User: The site on this biotin attachment protein mixes exposed nonpolar side chains with acidic ones, along strands and their neighboring loops. How can a nanobody cover the greasy parts while leaving the charges and backbone with polar partners?

The target is: MADSVPLVVPDGLWEEDDAEAVVSAWLYEEGDCVTEGRVICELMVEKVSFDIEAPASGILKIVAKKEVSVSRGDLLAQIEA

The starting nanobody is: QVQLQESGGGLVQPGGSLRLSCAASGSGASKSARGWYRQPPGKQREWVATITSGGKTFYADSVKGRFAISRDNAKNTVYLQMNDLKPEDTAVYYCNAMLGGSYSWGQGTQVTVSS

Structure prediction before any mutation:
């Protein structure tokens, strides 16, 4: 069976522990094939944008849709490798 | 920047156990989400397990029920307890940290399961 590699909101993007980011963009669509290490998602906190790299190569399954607020450690997507 | 060092690899018989450690140092090391990957001989690196900063865990199907990932934030260390080891688990095991939207990797530790 294909493994479902989690993409989670990384730590270290901003200093405030309880601050939230917004998913400002998905650079790929649901079901697209993505490549490990390529930027696939952008998060925004205030005026600052953060690029998020894919954790594995495989099929993108989006969990946090564009404009959804997310916290550190939340699931953004899964990559079916 | 996060620096990672794996340890705990070795030679073990089928059915045996090992505990891998991944010590981290550098800015933000204690808060990073961490993962274990492995590269079997002649194969591509494959995902094994992930633990989030909040302690939520995820596992590849091939290791569920046999492997357990955990963290000790006071020591900036993540562990992989590997039980009921099989020859198929033979690989170089790498830990990583997902910090700043990018991944940092350790140098790896060899695990060999052979009679």
């Amino acid at each position: 069976m294909a493994d479902s590699v989690p993409l989670v909101v990384p730590d270290g993007l901003w200093e405030e522990d309880d601050a939230e980011a917004v998913v400002s963009a998905w650079l790929y669509e649901e079901g697209d094939c993505v490549t490990e290490g390529r930027v696939i998602c952008e998060l925004m906190v205030e005026k600052v944008s953060f690029d998020i790299e894919a954790p594995a190569s495989g099929i993108l399954k989006i969990v946090a849709k564009k404009e959804v607020s997310v916290s550190r450690g939340d699931l953004l997507a899964q990559i079916e490798a | 920047q996060v620096q990672l060092q794996e340890s705990g690899g070795g030679l073990v018989q089928p059915g045996g156990s090992l505990r891998l450690s991944c010590a981290a140092s550098g800015s933000g090391a204690s808060k990073s989400a961490r993962g274990w990957y492995r590269q079997p001989p002649g194969k591509q690196r494959e995902w094994v397990a992930t633990i989030t900063s909040g302690g939520k865990t995820f596992y590849a199907d091939s290791v569920k029920g046999r492997f357990a990932i955990s963290r000790d934030n006071a020591k900036n260390t993540v562990y992989l307890q590997m039980n009921d080891l099989k020859p198929e688990d033979t690989a170089v095991y790498y830990c990583n940290a997902m910090l700043g939207g990018s991944y940092s990797w350790g140098q790896g530790t060899q695990v060999t399961v052979s009679s």

Advisor: All structures and binding effects here come from computation, and none has been tested experimentally. Numbering is sequential along each chain, with no antibody scheme.

In the starting model, the binder's framework Trp47 and CDR2 residues Thr50 and Phe58 gather around target Pro6. The binder's CDR3, from Met98 to Tyr103, touches the target's Leu7 to Asp11 stretch on one side and Glu53 and Pro55 on the other. Each trial is compared with the parent sequence, the best design up to that point.

User: What happens with Met98 to Tyr in the binder's CDR3?

Advisor: Computed binding goes down. Met98 rests against target Leu7 and Pro10, whereas the tyrosine variant has no reliable placement. Its ring or its hydroxyl may suit this nonpolar spot poorly. Methionine stays.

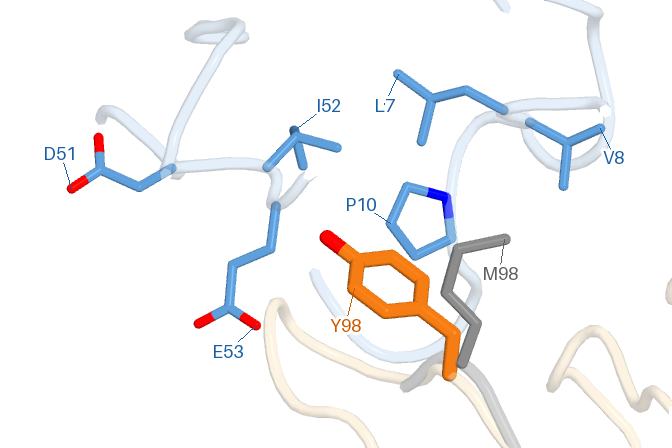
Met98 to Tyr, overlaid on the parent's pose near target Leu7 and Pro10, with the old side chain gray, the new one orange and target residues blue. Only one of the repeated predictions is pictured each time, with dashes for its possible hydrogen bonds; the text goes by what most predictions agree on, which may be fewer bonds.

User: And next door, Leu99 to Met?

Advisor: Predicted affinity is essentially unchanged. Leu99 lies against target Asp11, while methionine only grazes Asp11 and Gly12. The similarly sized chain seems an adequate substitute, but leucine is kept.

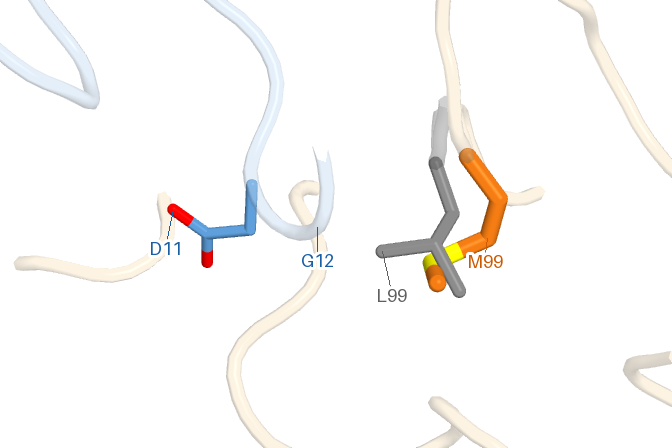
Leu99 to Met beside target Asp11 and Gly12.

User: What about Gly100 to Ser, in the same loop?

Advisor: The predicted effect is neutral. Glycine's backbone hydrogen bond to the backbone of target Asp11 disappears, and serine brushes target Gly12, Leu13 and Asp51. New contacts of binder Thr52 with target Val8 and binder Met98 with target Ile52 may offset the loss. The mutation is not retained.

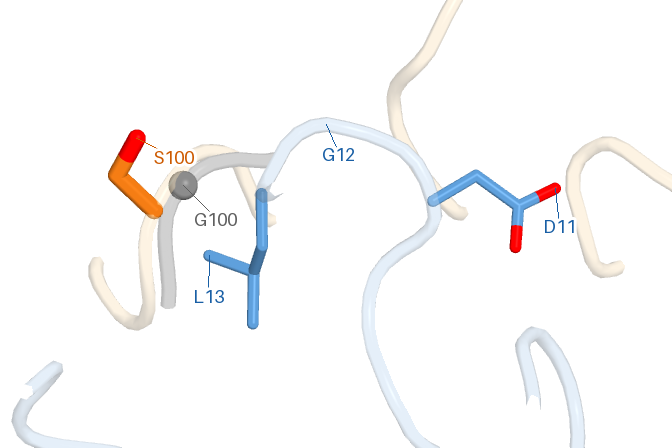
Gly100 to Ser near target Asp11, Gly12 and Leu13.

User: In CDR2, how does Thr52 to Tyr fare?

Advisor: It is expected to hurt. Thr52 only skims target Val8 and Gly73, and with tyrosine the complex cannot be modeled with confidence. A light contact need not mean there is room for a large ring. Threonine remains.

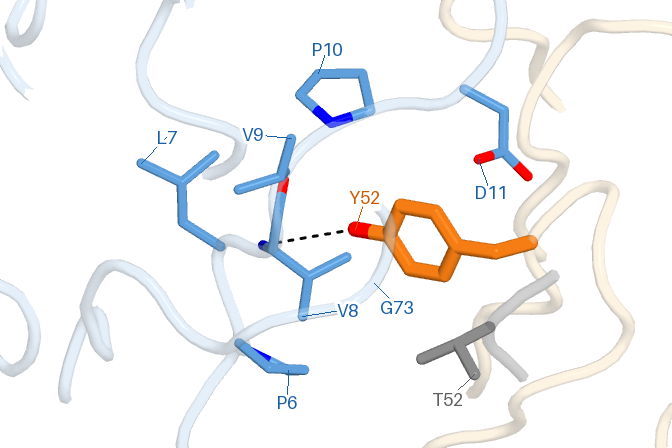
Thr52 to Tyr near target Val8 and Gly73.

User: Back in CDR3, what does Gly101 to Ser do?

Advisor: Predicted affinity decreases, so glycine stays. Gly101 hydrogen-bonds backbone to backbone with target Glu53, and the serine variant has no dependable binding geometry. Such a close approach may leave no space for a side chain, or require backbone angles that favor glycine.

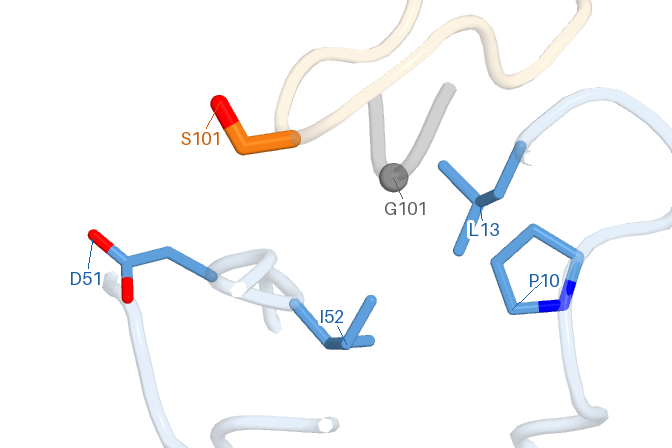
Gly101 to Ser near target Pro10, Asp51 and Ile52.

User: Suppose the mutation is Met98 to Phe.

Advisor: Computed binding goes up sharply, and this becomes the parent sequence. Phenylalanine keeps methionine's contacts with target Leu7 and Pro10 and adds Val8. A rigid, nonpolar ring probably covers this patch more fully. Tyrosine differs only by a hydroxyl, which suggests that the group's bulk or polarity was the trouble earlier.

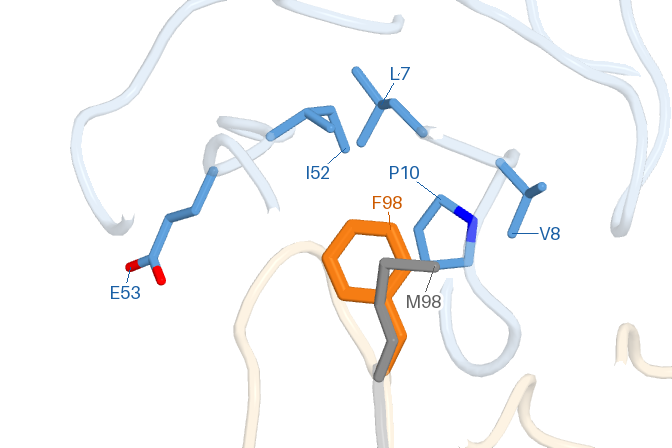
Met98 to Phe beside target Leu7, Val8 and Pro10.

User: Further along CDR3, what about Tyr103 to Val?

Advisor: The predicted effect is strongly negative. Tyr103 leans on target Pro55, and the valine variant lacks a trustworthy docked structure. Aromatic faces stack well against proline rings, which a short, branched side chain probably cannot reproduce. Tyrosine is kept.

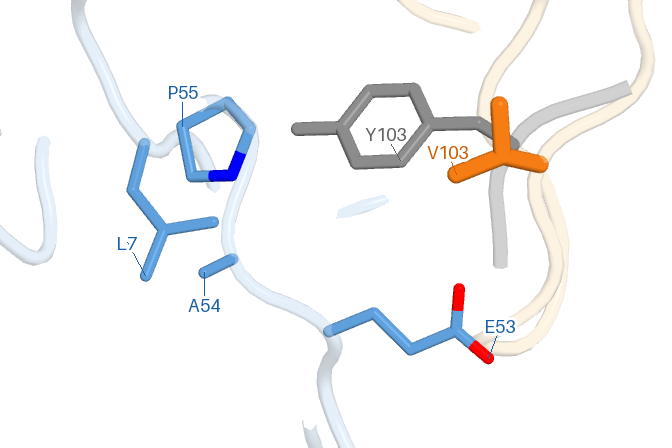
Tyr103 to Val, overlaid on the parent's pose near target Glu53 and Pro55.

User: How about Phe58 to Ile in CDR2 together with Gly101 to Tyr?

Advisor: That is a much poorer predicted binder, and both mutations are dropped. In the parent, Phe58 contacts target Pro6 and Gly101 bonds to the backbone of target Glu53, but the variant's placement is uncertain. Losing a ring at 58 or crowding 101 could each be responsible.

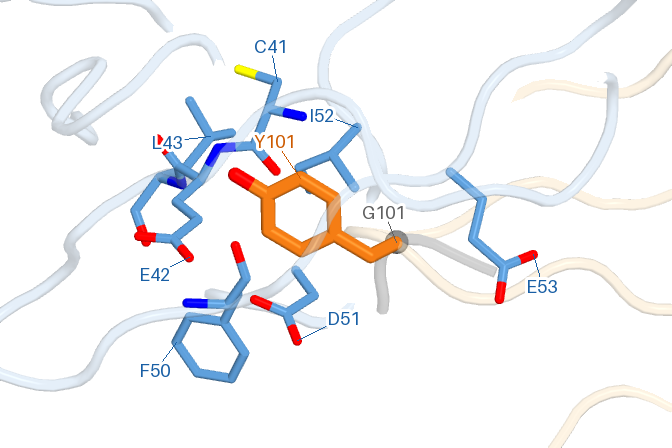
Gly101 to Tyr, overlaid on the parent's pose near target Asp51, Ile52 and Glu53.

User: What follows from Tyr103 to Phe?

Advisor: Computed binding holds steady. Phenylalanine preserves the contact with target Pro55 and also lies against Glu53, while binder Ser53 gains a hydrogen bond to target Asp11. The ring appears to matter more than its hydroxyl. The parent keeps tyrosine.

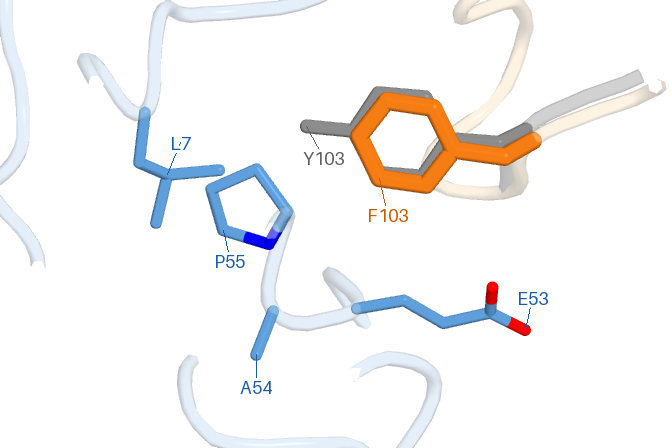
Tyr103 to Phe beside target Glu53 and Pro55.

User: And Phe98 to Trp?

Advisor: Predicted affinity decreases steeply. Phe98 nestles against target Leu7, Val8 and Pro10, but no convincing complex emerges with tryptophan. Like tyrosine, it is larger than phenylalanine and carries a polar group, so this spot may be limited in both space and tolerance for polarity. Phenylalanine stays.

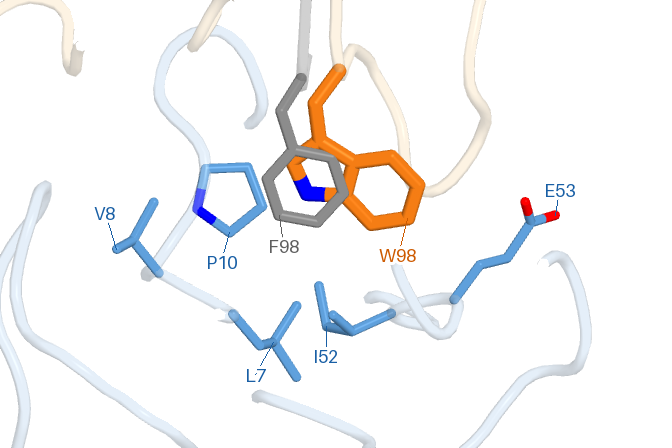
Phe98 to Trp near target Leu7, Val8 and Pro10.

User: What does Gly100 to Arg do?

Advisor: It is expected to help, and it enters the parent sequence. Arginine preserves the backbone hydrogen bond with target Asp11, which serine lost, and adds contact with target Gly12. Binder Ser53 also meets target Arg72. A positive charge may suit this acidic neighborhood, although the model shows no salt bridge from Arg100.

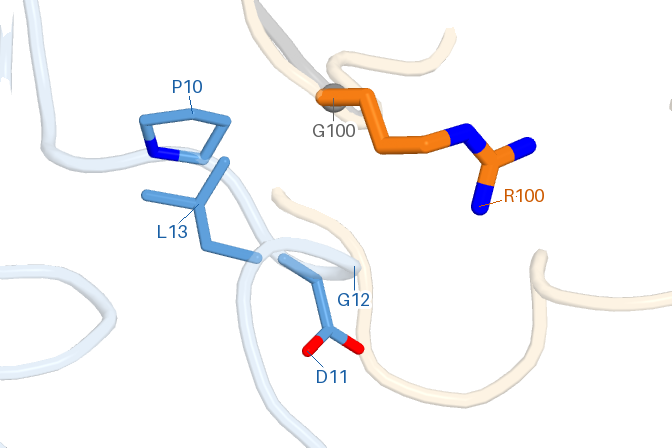
Gly100 to Arg beside target Asp11 and Gly12.

User: And one position along, Gly101 to Lys?

Advisor: Computed binding goes down a long way. The parent pairs Gly101 with the backbone of target Glu53, while the lysine variant cannot be placed reliably. As with serine, having a side chain at all may be the obstacle, even one whose charge complements the nearby acids. Glycine remains.

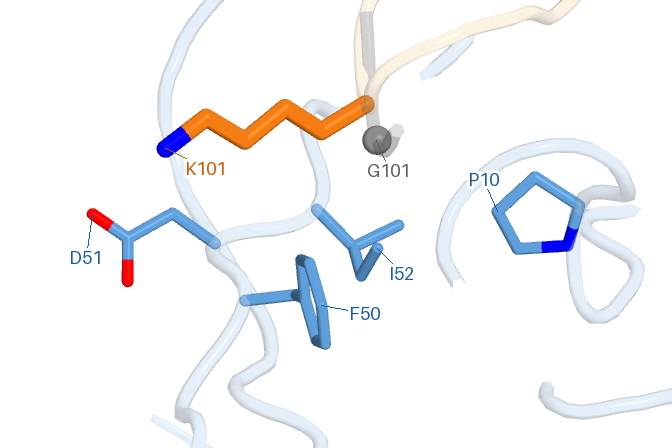
Gly101 to Lys near target Pro10, Asp51 and Ile52.

User: What about Ala33 to Val in CDR1, combined with Phe58 to Trp?

Advisor: The pair makes a better predicted binder, and both are carried forward. Ala33 grazes target Val8, and valine extends that light touch to Val9 and Asp11. Trp58 keeps phenylalanine's contact with target Pro6 and also reaches Val8. Binder Tyr103 gains contact with target Glu53, including a hydrogen bond through its own backbone.

Some contacts lapse: binder Trp47 with target Ser4, binder Ser53 with target Arg72, and binder Phe98 with target Val8. Broader nonpolar coverage may explain the net gain, but neither mutation can be credited alone.

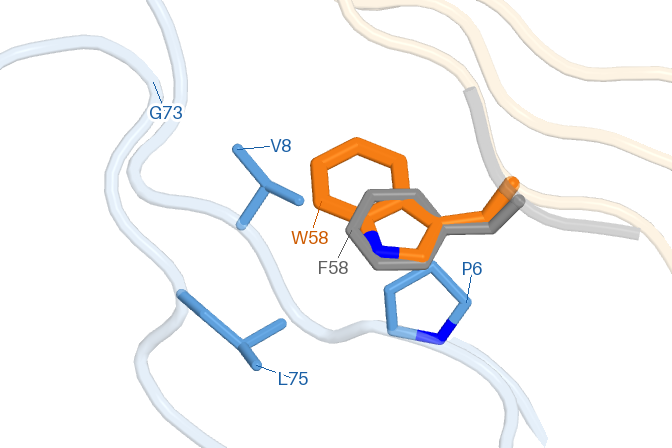
Phe58 to Trp beside target Pro6 and Val8.

User: How does Ala29 to Ser in CDR1 fare alongside Leu99 to Met?

Advisor: Predicted affinity stays about level, and neither is adopted. Position 29 makes no lasting target contact with either residue, and methionine lies against target Asp11 as leucine does. Binder Val33 settles against target Val8 and binder Thr52 against target Gly73, while binder Tyr103 loses its backbone hydrogen bond to target Glu53.

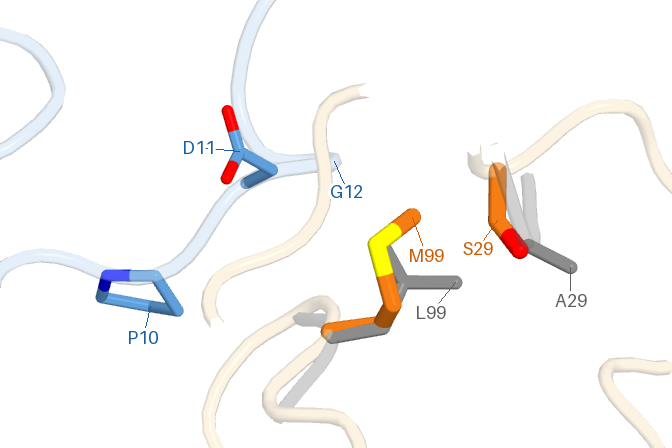
Leu99 to Met and Ala29 to Ser, with target Pro10, Asp11 and Gly12.

User: What if Trp58 to Phe is paired with Tyr103 to Trp?

Advisor: This is expected to hurt badly, so the parent stands. Trp58 covers target Pro6 and Val8, and Tyr103 meets target Glu53 and Pro55, but the variant's binding arrangement is unresolved. Earlier parents accommodate Phe58, which casts suspicion on the bulkier ring at 103, though that mutation is not isolated.

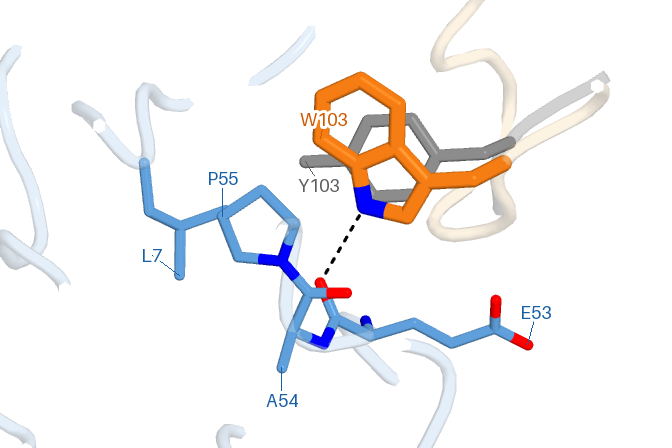
Tyr103 to Trp near target Glu53 and Pro55.

User: And Leu99 to Met by itself on this parent?

Advisor: The predicted effect is negligible, and leucine is retained. Methionine maintains the contact with target Asp11. Binder Val33 and Thr52 both gain contact with target Val8, while the backbone bond from binder Tyr103 to target Glu53 again drops out, apparently at little net cost.

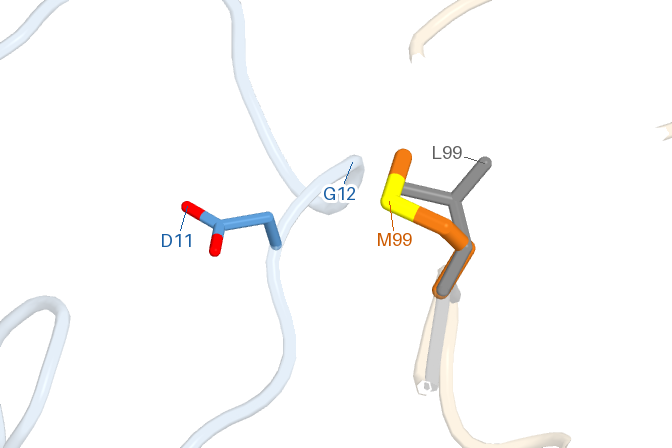
Leu99 to Met next to target Asp11 and Gly12.

User: What about Leu99 to Ala?

Advisor: Predicted affinity decreases markedly, so leucine stays. Alanine scarcely reaches target Asp11, which leucine rests against. Binder Val33 gains contact with target Val8 and binder Tyr103 loses its backbone bond, but both shifts also occur with methionine. The likelier cause is the lost side-chain bulk, which may cover the target or support the loop.

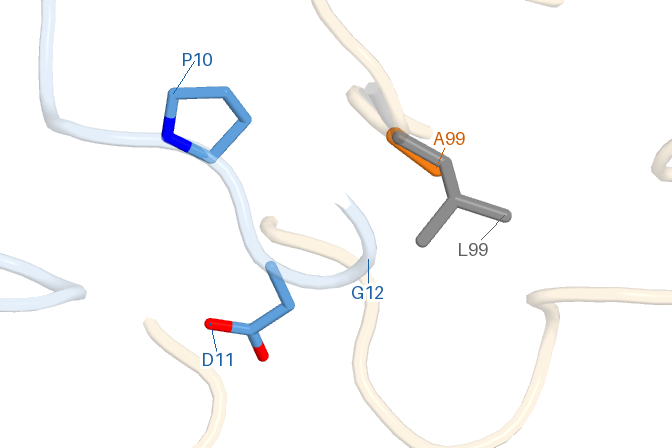
Leu99 to Ala near target Pro10, Asp11 and Gly12.

User: How does Tyr103 to Leu turn out?

Advisor: The result is a far poorer predicted binder and is set aside. Leucine keeps the backbone hydrogen bond to target Glu53 and the contact with Pro55, but no longer lies against Glu53. Binder Leu99 also loses contact with target Asp11. New contacts of binder Lys31, Val33 and Phe98 with target Asp11, Val8 and Ile52, respectively, do not compensate. Together with the valine and phenylalanine results, this suggests a need for a flat ring.

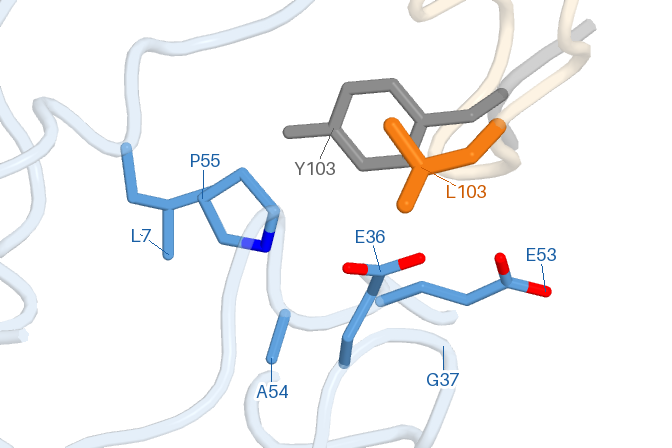
Tyr103 to Leu beside target Glu53 and Pro55.

User: Which design is best overall, and what does this target want?

Advisor: The best combines Met98 to Phe, Gly100 to Arg, Ala33 to Val and Phe58 to Trp. Its predicted binding is far better than the starting design's, with a confidently modeled interface.

Its sequence is: QVQLQESGGGLVQPGGSLRLSCAASGSGASKSVRGWYRQPPGKQREWVATITSGGKTWYADSVKGRFAISRDNAKNTVYLQMNDLKPEDTAVYYCNAFLRGSYSWGQGTQVTVSS

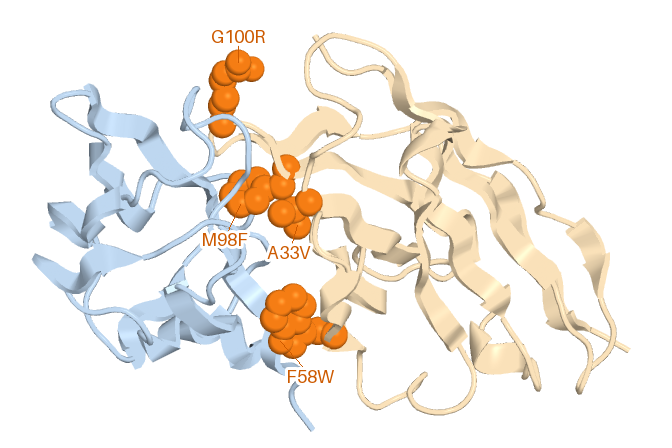
The final complex, with the target pale blue, the binder pale orange and side chains that differ from the start as orange spheres.

The predictions favor nonpolar rings against the target's prolines: binder Phe98 at Leu7 and Pro10, Tyr103 or Phe103 at Pro55 and Glu53, and Trp58 at Pro6 and Val8, the last supported only in combination with Val33. Along target Asp11 and Gly12, they favor leucine or methionine at binder position 99 and arginine at 100. Binder Gly101 is preferred for backbone pairing with target Glu53.

Polar contacts complete the modeled interface, though no trial mutates them. Binder Ser53, Ser102 and Tyr37 hydrogen-bond to target Asp11, Glu53 and the Pro55 backbone, respectively, and binder Arg45 forms a salt bridge with target Glu36.

In the binder, the predictions argue against adding a side chain at 101, tyrosine or tryptophan at 98, tyrosine at 52, trimming 99 to alanine, and replacing the ring at 103 with an aliphatic chain.